# A nanobody against a DUF1579 domain-containing protein

The target is a DUF1579 domain-containing protein from Actinomycetota.

Target sequence: MIRVRRPAALKRLEAFIGEWTLEATFSGAEPGRAVFEWMIDGQYLLERSTLPGAPTSVAIVSVDPSGKSYTEHYFDSRGVARVYRMTFANGDWTLLRDSPDFTPLDFWQRYRGRFSRDGKVINGAWETSADGSRWEHDFNLTYTKLDRP

Starting nanobody, numbered sequentially along the chain: DVQLVESGGGLVHPGGSLRLSCAASGRTDSINAYGWFRQAPGKDREFVAAIRWSSGSTYYADSVQGRFTISRDNDKNSVYLQMNSLKPEDTAVYYCAAAYSFQDRDLPAGYNYWGRGTQVTVSS

Backbone model:
Amino acid sequence: MIRVRRPAALKRLEAFIGEWTLEATFSGAEPGRAVFEWMIDGQYLLERSTLPGAPTSVAIVSVDPSGKSYTEHYFDSRGVARVYRMTFANGDWTLLRDSPDFTPLDFWQRYRGRFSRDGKVINGAWETSADGSRWEHDFNLTYTKLDRP
Amino acid sequence: DVQLVESGGGLVHPGGSLRLSCAASGRTDSINAYGWFRQAPGKDREFVAAIRWSSGSTYYADSVQGRFTISRDNDKNSVYLQMNSLKPEDTAVYYCAAAYSFQDRDLPAGYNYWGRGTQVTVSS
């Protein structure tokens, strides 16, 4: 049961699976690329990303013990590592850094993205906040799913 | 693609003041973070202050809070660092830096472009 069974929360992440172009406010004409795939017998979601103007990165998503939320571990080519609390429900994807991880917490960070009805576009933005009460926009980040694989 | 030129460094006595300027040119339309960093001999480059270009929100290292003020001039694409109540410990080369993202505003690694630096020396 446990080794081969995938909880419903993990199965919901199938919406991410595939290749996407990335466009940020700062990326200019050349889009980036993100690939989401299952790893370790489908127990984790892996994202590999490149984007002009940003470091190359990987992220790994696991289901929290509650079965209702997720944790994302992020690593990039600068040697920066982050831990985000992740929610994904009803087409709304949120990444939140509101506690210390590999670095002290001097301010809060959040991504909020929304899947289009057909699931082919994620429209979102990164934001910062001093304490979680007021959020300032930083940059937009849009994923657009590629049709070819 | 973005060029940053600092000016305003010099020699000053303890308790004195200096104003640093950073002129940005090139493809600055996507820059959302400007920062000042400093590096004393034999030490790592450290964060001093940052300003979010779109809103003017500012952030400071604890060591300079209340003494230094970062500001901007949108028309001139320029960033300033007003340094008051200067101490010998403030002696360093000061660097202006620019980034597309404010997410890593306090890390040198968070910045895409750097100036050549300007020397500030606080000495009796």
């Amino acid at each position: 049961m446990i080794r081969v069974r995938r909880p419903a929360a993990l199965k919901r992440l199938e919406a991410f699976i595939g290749e996407w172009t990335l466009e940020a406010t700062f990326s200019g004409a050349e889009p980036g690329r993100a690939v989401f795939e299952w790893m370790i017998d489908g127990q984790y979601l892996l994202e590999r990303s490149t984007l002009p103007g940003a470091p190359t990165s990987v992220a790994i998503v696991s289901v929290d013990p509650s079965g209702k939320s997720y944790t994302e571990h992020y690593f990039d080519s600068r040697g920066v590592a982050r831990v985000y609390r992740m929610t994904f429900a009803n087409g709304d994807w949120t990444l939140l850094r509101d506690s210390p991880d590999f670095t002290p917490l001097d301010f809060w960070q959040r991504y909020r993205g929304r899947f289009s009805r057909d699931g082919k576009v994620i429209n979102g933005a990164w934001e910062t906040s001093a304490d979680g009460s007021r959020w300032e926009h930083d940059f937009n980040l849009t994923y657009t799913k590629l049709d070819r694989p | 693609d973005v060029q940053l030129v600092e000016s305003g460094g010099g020699l000053v006595h303890p308790g004195g003041s200096l104003r640093l300027s950073c002129a940005a040119s090139g493809r600055t339309d996507s820059i959302n973070a400007y920062g000042w960093f400093r590096q004393a001999p034999g030490k790592d480059r450290e964060f001093v202050a940052a300003i979010r270009w779109s809103s003017g929100s500012t952030y400071y290292a604890d060591s300079v809070q209340g003494r230094f003020t970062i500001s901007r001039d949108n028309d001139k694409n320029s960033v300033y660092l007003q340094m008051n109540s200067l101490k010998p410990e403030d002696t360093a080369v000061y660097y202006c830096a620019a980034a597309y993202s404010f997410q890593d505003r306090d890390l040198p690694a968070g910045y895409n472009y750097w100036g050549r630096g300007t020397q500030v020396t606080v000495s009796s």

All structures and outcomes described here are computed predictions, and none has been checked by experiment.

## CDR3 and the target's Arg78, Gln109 and Trp126

The first step combines Asp104Glu, Arg105Leu and Asp106Ser in the binder's CDR3. Asp104 forms salt bridges with target Arg78 and Arg82, Arg105 rests on target Phe107, and Asp106 lies near the target's own, like-charged Asp106. The combination is a predicted loss for binding. Glu104 meets target Val80 and keeps only the Arg82 bridge, Leu105 grazes Phe107, and binder Gln103 loses its hydrogen bonds to target Asp138. These losses probably outweigh any relief from charge repulsion, and the starting design remains the parent sequence.

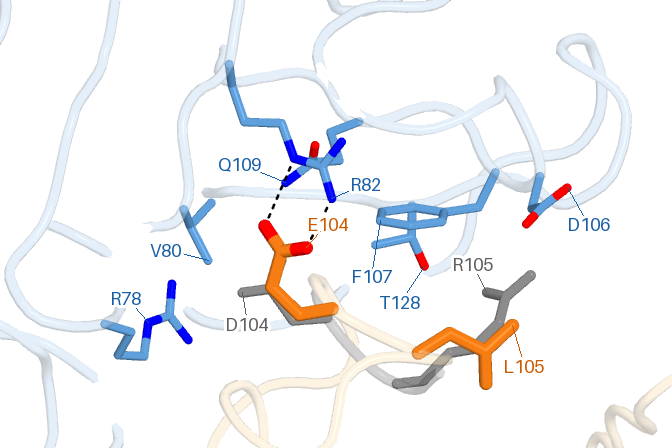
Asp104Glu and Arg105Leu near target Arg78, Arg82 and Phe107, with old side chains in gray, new ones in orange and target residues in blue. The close-ups each come from a single predicted structure, whose polar contacts are dashed; only those that persist from model to model count as bonds in the text.

Next come Tyr59Leu, Gln103Thr and Asp104Trp. Tyr59, in CDR2, brushes target Glu136. Beside the salt-bridging Asp104, Gln103 lies against target Trp126 and hydrogen-bonds to Gln109, Asp138 and the Glu127 backbone. On a quick computed pass, the set seems to hurt binding badly. Leu59 has no steady partner, Thr103 touches target Phe107, Gln109 and Thr128, and Trp104 spreads across Phe26, Gly53 to Pro55, and Arg78. The added packing apparently cannot replace the lost polar bonds.

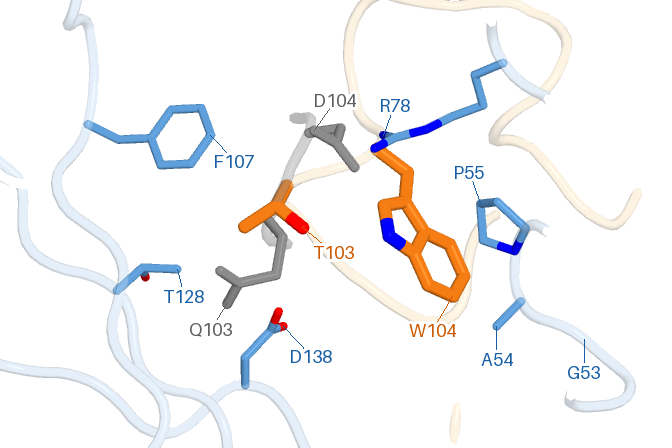
Gln103Thr and Asp104Trp with target Gly53, Pro55, Arg78, Phe107 and Thr128.

Gln103Phe alone then replaces that hydrogen-bonding glutamine. In this model, it appears to leave the binder far worse at binding the target. The ring contacts target Gln109, Trp126, Thr128, Asp138 and Phe139, but only a backbone hydrogen bond to Asp138 survives. The site may be too tight for a rigid aromatic group.

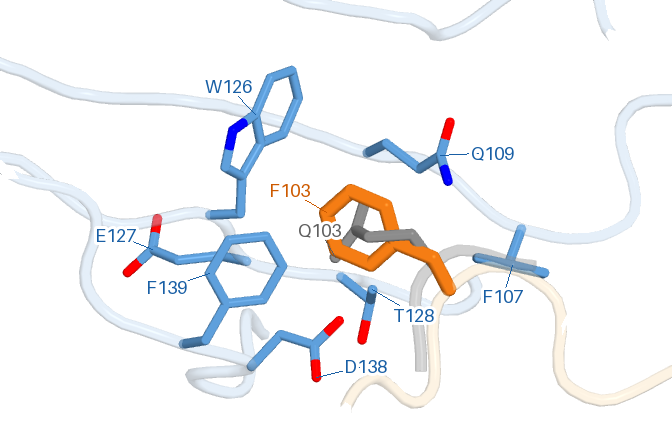
Gln103Phe among target Gln109, Trp126, Thr128, Asp138 and Phe139.

## CDR2, CDR3 and the target's Glu136 to Phe139 strand

Arg52Glu, Ser57Thr, Tyr100Asp and Phe102Leu arrive together. In CDR2, Arg52 pairs with target Glu136 and bonds to the His137 backbone, while Ser57 hydrogen-bonds to Glu136. In CDR3, Tyr100 covers target Phe26 and Gly53, and the Phe102 backbone bonds to Asp138. The variant is expected to lose much of its affinity, and no reliable binding pose emerges. Placing an acid beside Glu136 and removing the Tyr100 ring are both plausible causes.

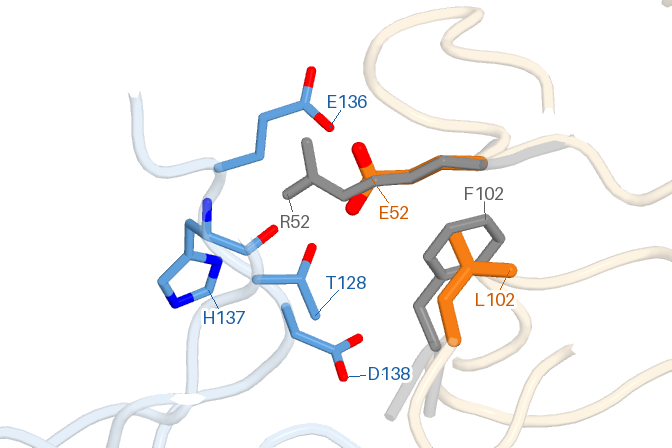
Arg52Glu and Phe102Leu, laid onto the earlier design's pose, near target Glu136, His137 and Asp138.

The following step makes Arg52Tyr, Tyr100Arg, Ser101Asp and Asp106Gly. It removes the same Arg52 and Tyr100 side chains, the acid facing target Asp106, and Ser101, which hydrogen-bonds to target Asp138 and touches Phe139. This is a large predicted loss for binding, again with no dependable placement on the target. Asp101 might repel Asp138, although its effect cannot be separated from the others.

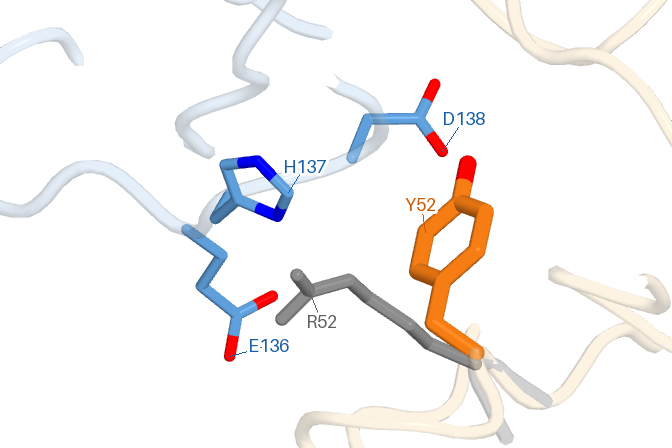
Arg52Tyr, laid onto the earlier design's pose, beside target Glu136, His137 and Asp138.

Arg52Gln, Ser54Arg, Gln103Leu and Ala109Val follow. Arg52 and Gln103 hold the polar contacts already described, Ser54 skims target His137, and Ala109 sits against target Arg78. At first look, the model suggests that the set helps binding, and it becomes the parent sequence. Gln52 gives up the salt bridge but keeps the His137 backbone bond, Arg54 reaches the Asp138 backbone, and Val109 stays on Arg78. Leu103 retains backbone bonds to target Gln109 and Asp138 while nestling against Trp126 and Phe139. Leucine may fill this partly aromatic site without phenylalanine's bulk, but no single mutation can claim the gain.

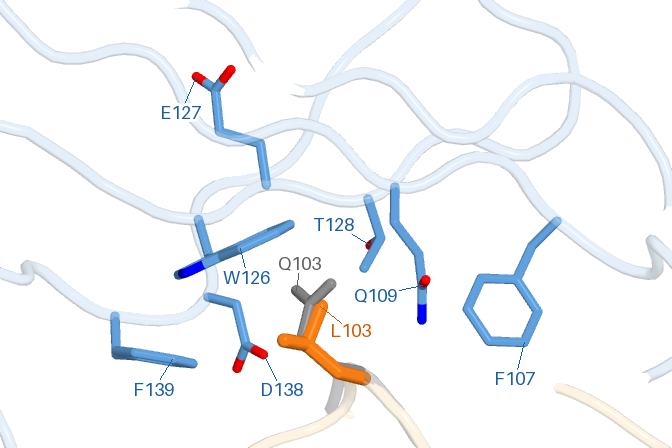
Gln103Leu among target Gln109, Trp126, Asp138 and Phe139.

## The rim at target Arg78, Asp106 and Phe107

The next mutations are Ser57Arg, Arg105Tyr and Gly110Ser. Ser57 bonds to target Glu136, Arg105 leans on Phe107, and Gly110 scarcely reaches Arg78. The modelled binder comes out better at binding the target, and all three are carried forward. Tyr105 lies against target Asp106 and Phe107 and hydrogen-bonds to the aspartate, Ser110 bonds to Arg78, and Arg57 only grazes Ala130 and Glu136.

Nearby, binder Gln52 switches from target His137 to Thr128, Ser55 meets Glu136, and Tyr59 meets Phe107. Binder Asn32 and Leu103 each give up a backbone bond with target Asp138. The new hydroxyl bonds and aromatic packing plausibly more than compensate.

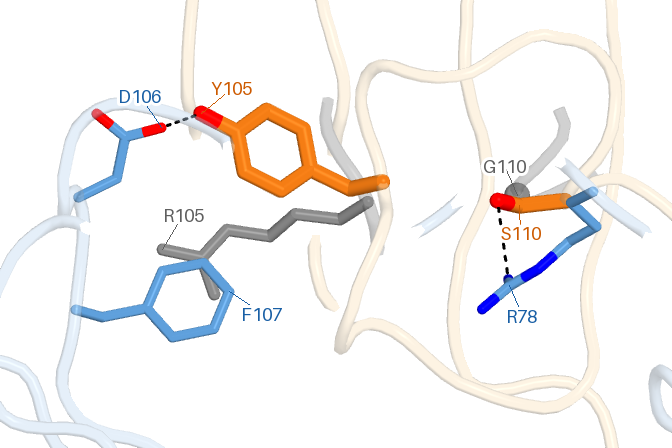
Arg105Tyr and Gly110Ser with target Arg78, Asp106 and Phe107.

Gln52Leu is then combined with the reversions Tyr105Arg, Val109Ala and Ser110Gly. The outgoing residues touch target Thr128, the Asp106–Phe107 pair and, for the last two, Arg78. The variant is predicted to keep roughly the affinity of the parent sequence, which stays in place. Leu52 rests on target Glu136, Arg105 reaches Phe107 and Thr128, and the Ala109 backbone bonds to Arg78. Binder Tyr59 and Phe102 leave Phe107, while Asn32 and Arg54 gain bonds to Asp138 and His137, respectively. These positions seem able to trade one set of contacts for another.

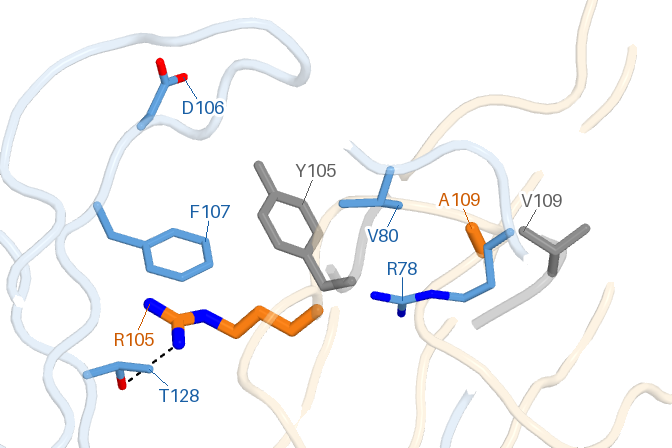
Tyr105Arg and Val109Ala near target Arg78, Asp106, Phe107 and Thr128.

## CDR1 and the neighbouring loops, from target Phe26 to Phe107

Ile31Val shortens a CDR1 residue that has no lasting contact with the target. It is computed to be about binding-neutral and is not kept. Valine has no partner either, which probably explains the indifference.

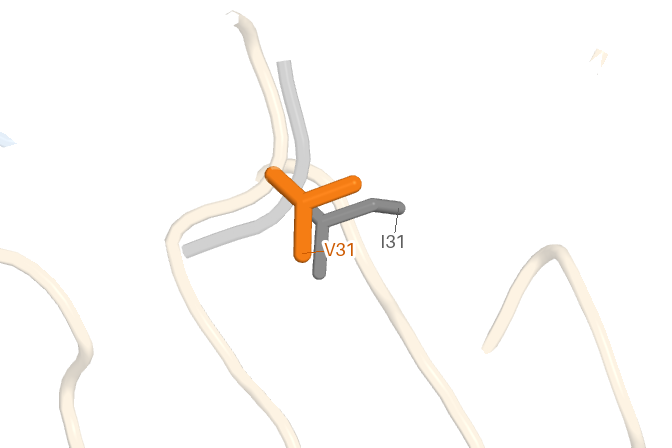
Ile31Val, with no target residue close enough to be drawn.

Ser30Ile, Tyr100Lys, Leu103Asp and Ser110Gln make up the next step. Ser30 and Tyr100 both touch target Phe26, Leu103 lies against Gln109, Trp126 and Asp138, and Ser110 bonds to Arg78. A quick reading of the prediction shows binding badly hurt, with no trustworthy pose. Burying an acid beside Asp138 is probably costly, as may be the loss of the Tyr100 ring.

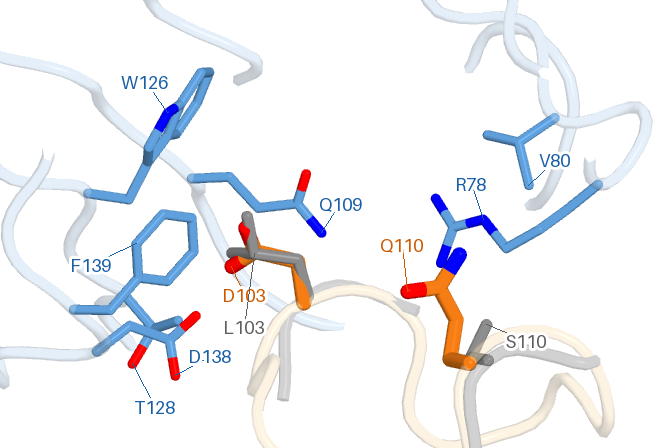
Leu103Asp and Ser110Gln, laid onto the earlier design's pose, near target Arg78, Gln109, Trp126 and Asp138.

Ser55Thr, Leu103Val, Tyr105Asn and Val109Ile alter residues that rest on target Glu136, Trp126, Phe107 and Arg78, respectively. In this model, they appear to leave the binder much worse at binding. Thr55 and Ile109 keep their partners. Val103, however, touches only target Phe107 and Gln109 and loses its backbone bond, while Asn105 finds no steady contact and binder Tyr59 leaves Phe107. Like threonine earlier, valine may be too short to reach Trp126.

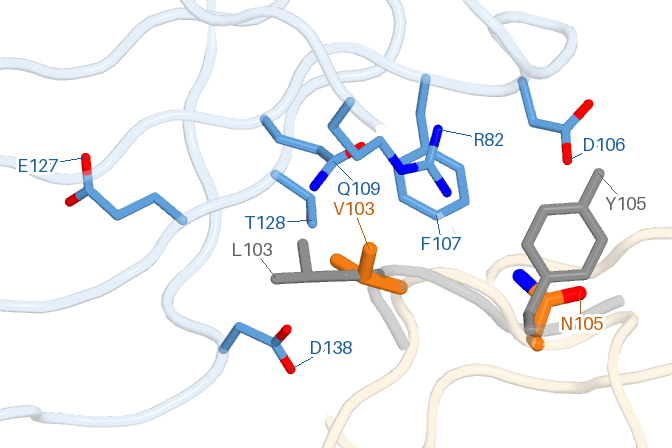
Leu103Val and Tyr105Asn near target Asp106, Phe107, Gln109 and Asp138.

Ser30Gly, Tyr100Ser, Ser110Leu and Asn112Asp come next. Ser30 and Tyr100 contact target Phe26, Ser110 bonds to Arg78, and Asn112 bonds to the Gly53 backbone. The variant is expected to lose affinity sharply, and the model cannot place it with confidence. Smaller side chains would leave Phe26 less covered, and neither leucine nor aspartate can donate a side-chain hydrogen bond.

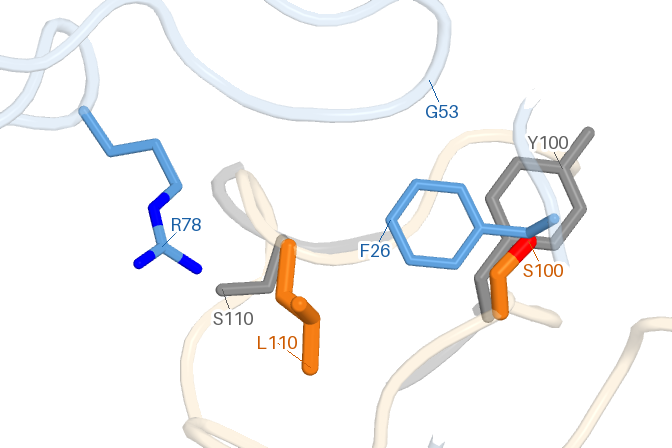
Tyr100Ser and Ser110Leu with target Phe26, Gly53 and Arg78.

Another step joins Arg54Ser, Tyr59Ile and Ser101Thr. Arg54 bonds to the backbone of target Asp138, Tyr59 lies on Phe107, and Ser101 bonds to Asp138 beside Phe139. The result is a large predicted loss for binding. Ser54 only skims target His137, Ile59 has no stable partner, and Thr101 touches Phe26 and Phe139 without bonding to Asp138. Binder Asn112 also lets go of target Gly53. New hydrogen bonds from binder Asn32, Gln52 and Arg57 apparently do not make up the difference.

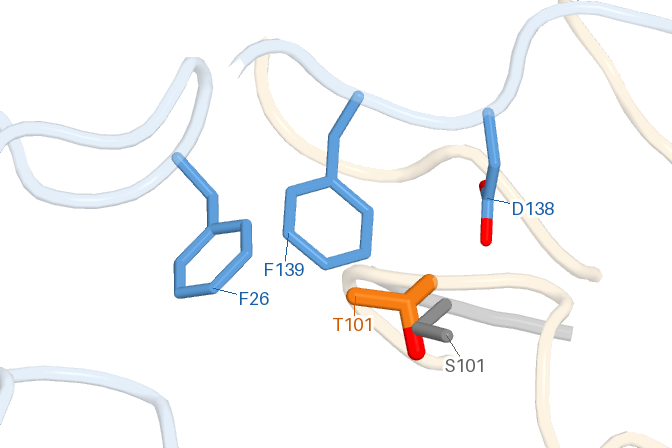
Ser101Thr beside target Phe26, Asp138 and Phe139.

Asp29Ser removes a charge from a CDR1 position with no steady target partner. At a glance, it seems roughly binding-neutral in the model, and the parent sequence stands. Ser29 likewise stays clear of the target, so the charge probably matters little here.

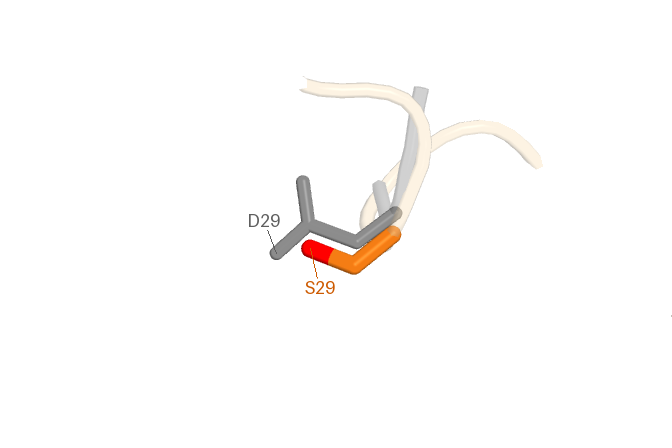
Asp29Ser, with no target residue near enough to be shown.

Tyr59Phe takes the hydroxyl off the CDR2 ring that rests on target Phe107. The modelled binder appears no better or worse at binding, so tyrosine is retained. Phe59 contacts target Asp106 and Phe107, suggesting that the ring suffices for this contact.

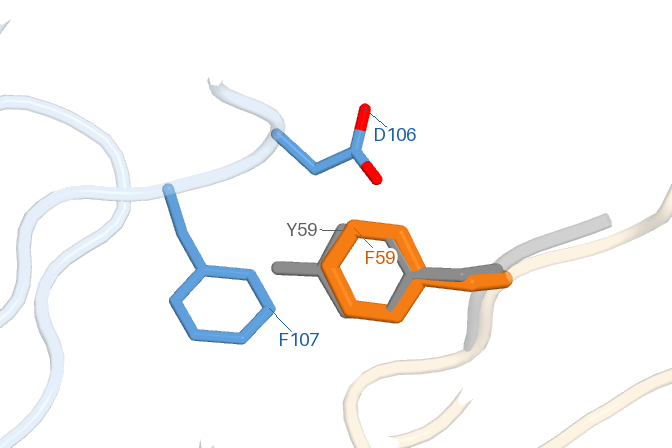
Tyr59Phe next to target Asp106 and Phe107.

## The surface around target Phe26 and Asp138

Ser55Arg, Tyr100Met, Ser101Ala and Phe102Leu are made together. Ser55 touches target Glu136, Tyr100 covers Phe26 and Gly53, Ser101 bonds to Asp138, and Phe102 lies on Phe107 with its backbone bonded to Asp138. The variant is predicted to lose a great deal of affinity, and its pose is unresolved. Removing two rings and the Ser101 hydroxyl probably undermines this stretch of CDR3.

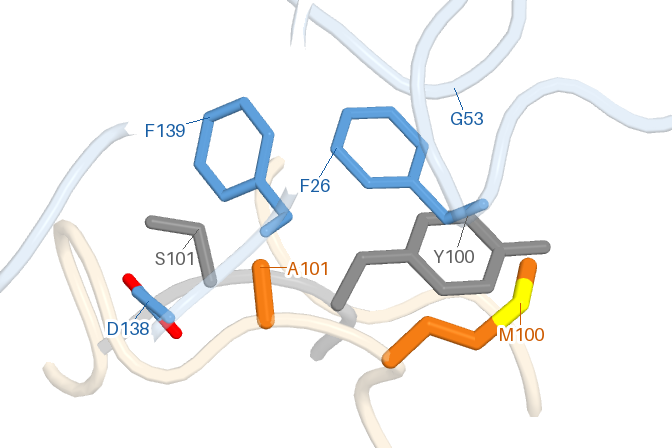
Ser101Ala and Tyr100Met with target Phe26, Gly53, Asp138 and Phe139.

Asn32Ile, Ser101Asn, Ser110Asn and Asn112Ser each replace a hydrogen-bonding residue. Asn32 and Ser101 engage target Asp138, Ser110 engages Arg78, and Asn112 engages the Gly53 backbone. This is a heavy computed loss for binding. All of those bonds disappear, as does the one from binder Arg54 to Asp138, although CDR2 gains contacts with target Glu136, including an Arg57 salt bridge. Polarity alone seems insufficient, since these bonds likely depend on side-chain length.

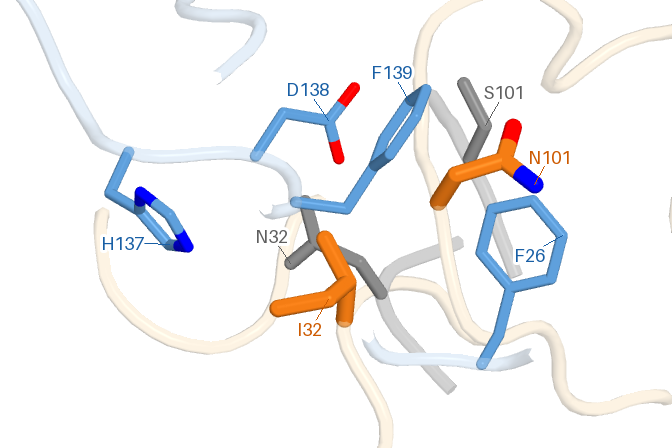
Ser101Asn and Asn32Ile near target Phe26, His137, Asp138 and Phe139.

Ser30Ile, this time alone, changes the CDR1 serine that touches target Phe26. On a quick pass through the prediction, it seems to help binding, and it enters the parent sequence. Ile30 keeps the same partner, and its larger nonpolar surface probably suits the ring better. The earlier failure of a variant containing Ile30 therefore likely arose from the accompanying mutations.

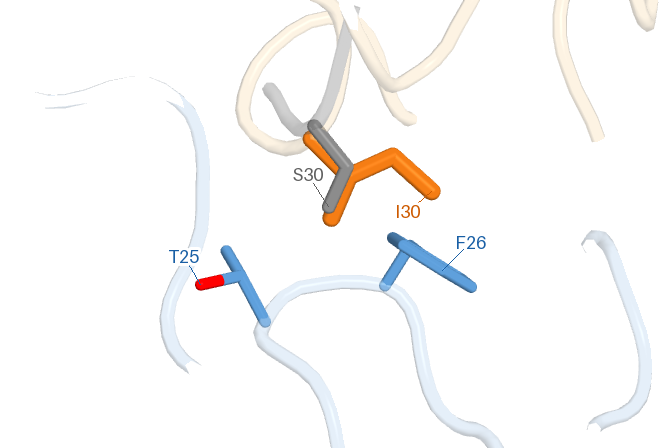
Ser30Ile beside target Thr25 and Phe26.

## The complete interface

The best design carries Ser30Ile, Arg52Gln, Ser54Arg, Ser57Arg, Gln103Leu, Arg105Tyr, Ala109Val and Gly110Ser. It is predicted to bind far better than the starting nanobody, with a confidently modelled interface.

Final sequence: DVQLVESGGGLVHPGGSLRLSCAASGRTDIINAYGWFRQAPGKDREFVAAIQWRSGRTYYADSVQGRFTISRDNDKNSVYLQMNSLKPEDTAVYYCAAAYSFLDYDLPVSYNYWGRGTQVTVSS

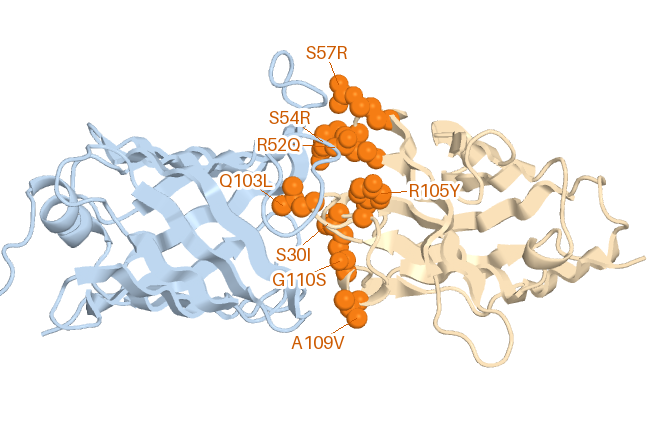
The whole final complex, with the target in pale blue, the binder in pale orange and the side chains that differ from the start as orange spheres.

The predictions favor a binder anchored by CDR3 positions 100 to 104. Tyr100 covers target Phe26 and Gly53, and every variant replacing it loses a reliable pose, though always alongside other mutations. The small hydroxyl side chain of Ser101 and the Phe102 backbone hold target Asp138, helped by binder Asn32. Position 103 suits leucine, or the original glutamine, both long enough to reach target Trp126. Asp104 supplies a short acid for target Arg78 and Arg82.

Around this core, the predictions favor isoleucine at binder position 30 against target Phe26, an aromatic ring at 59 against Phe107, Arg54 along the His137–Asp138 backbone, and Asn112 at Gly53. Binder positions 52, 105, 109 and 110 accept some coordinated exchange, while 29 and 31 tolerate the substitutions tried.

The clearest thing to avoid is phenylalanine at 103. Evidence from combined mutations also argues against short or acidic residues there, against replacing Tyr100, Ser101 or Asp104, and against adding acids that face target Glu136 and Asp138.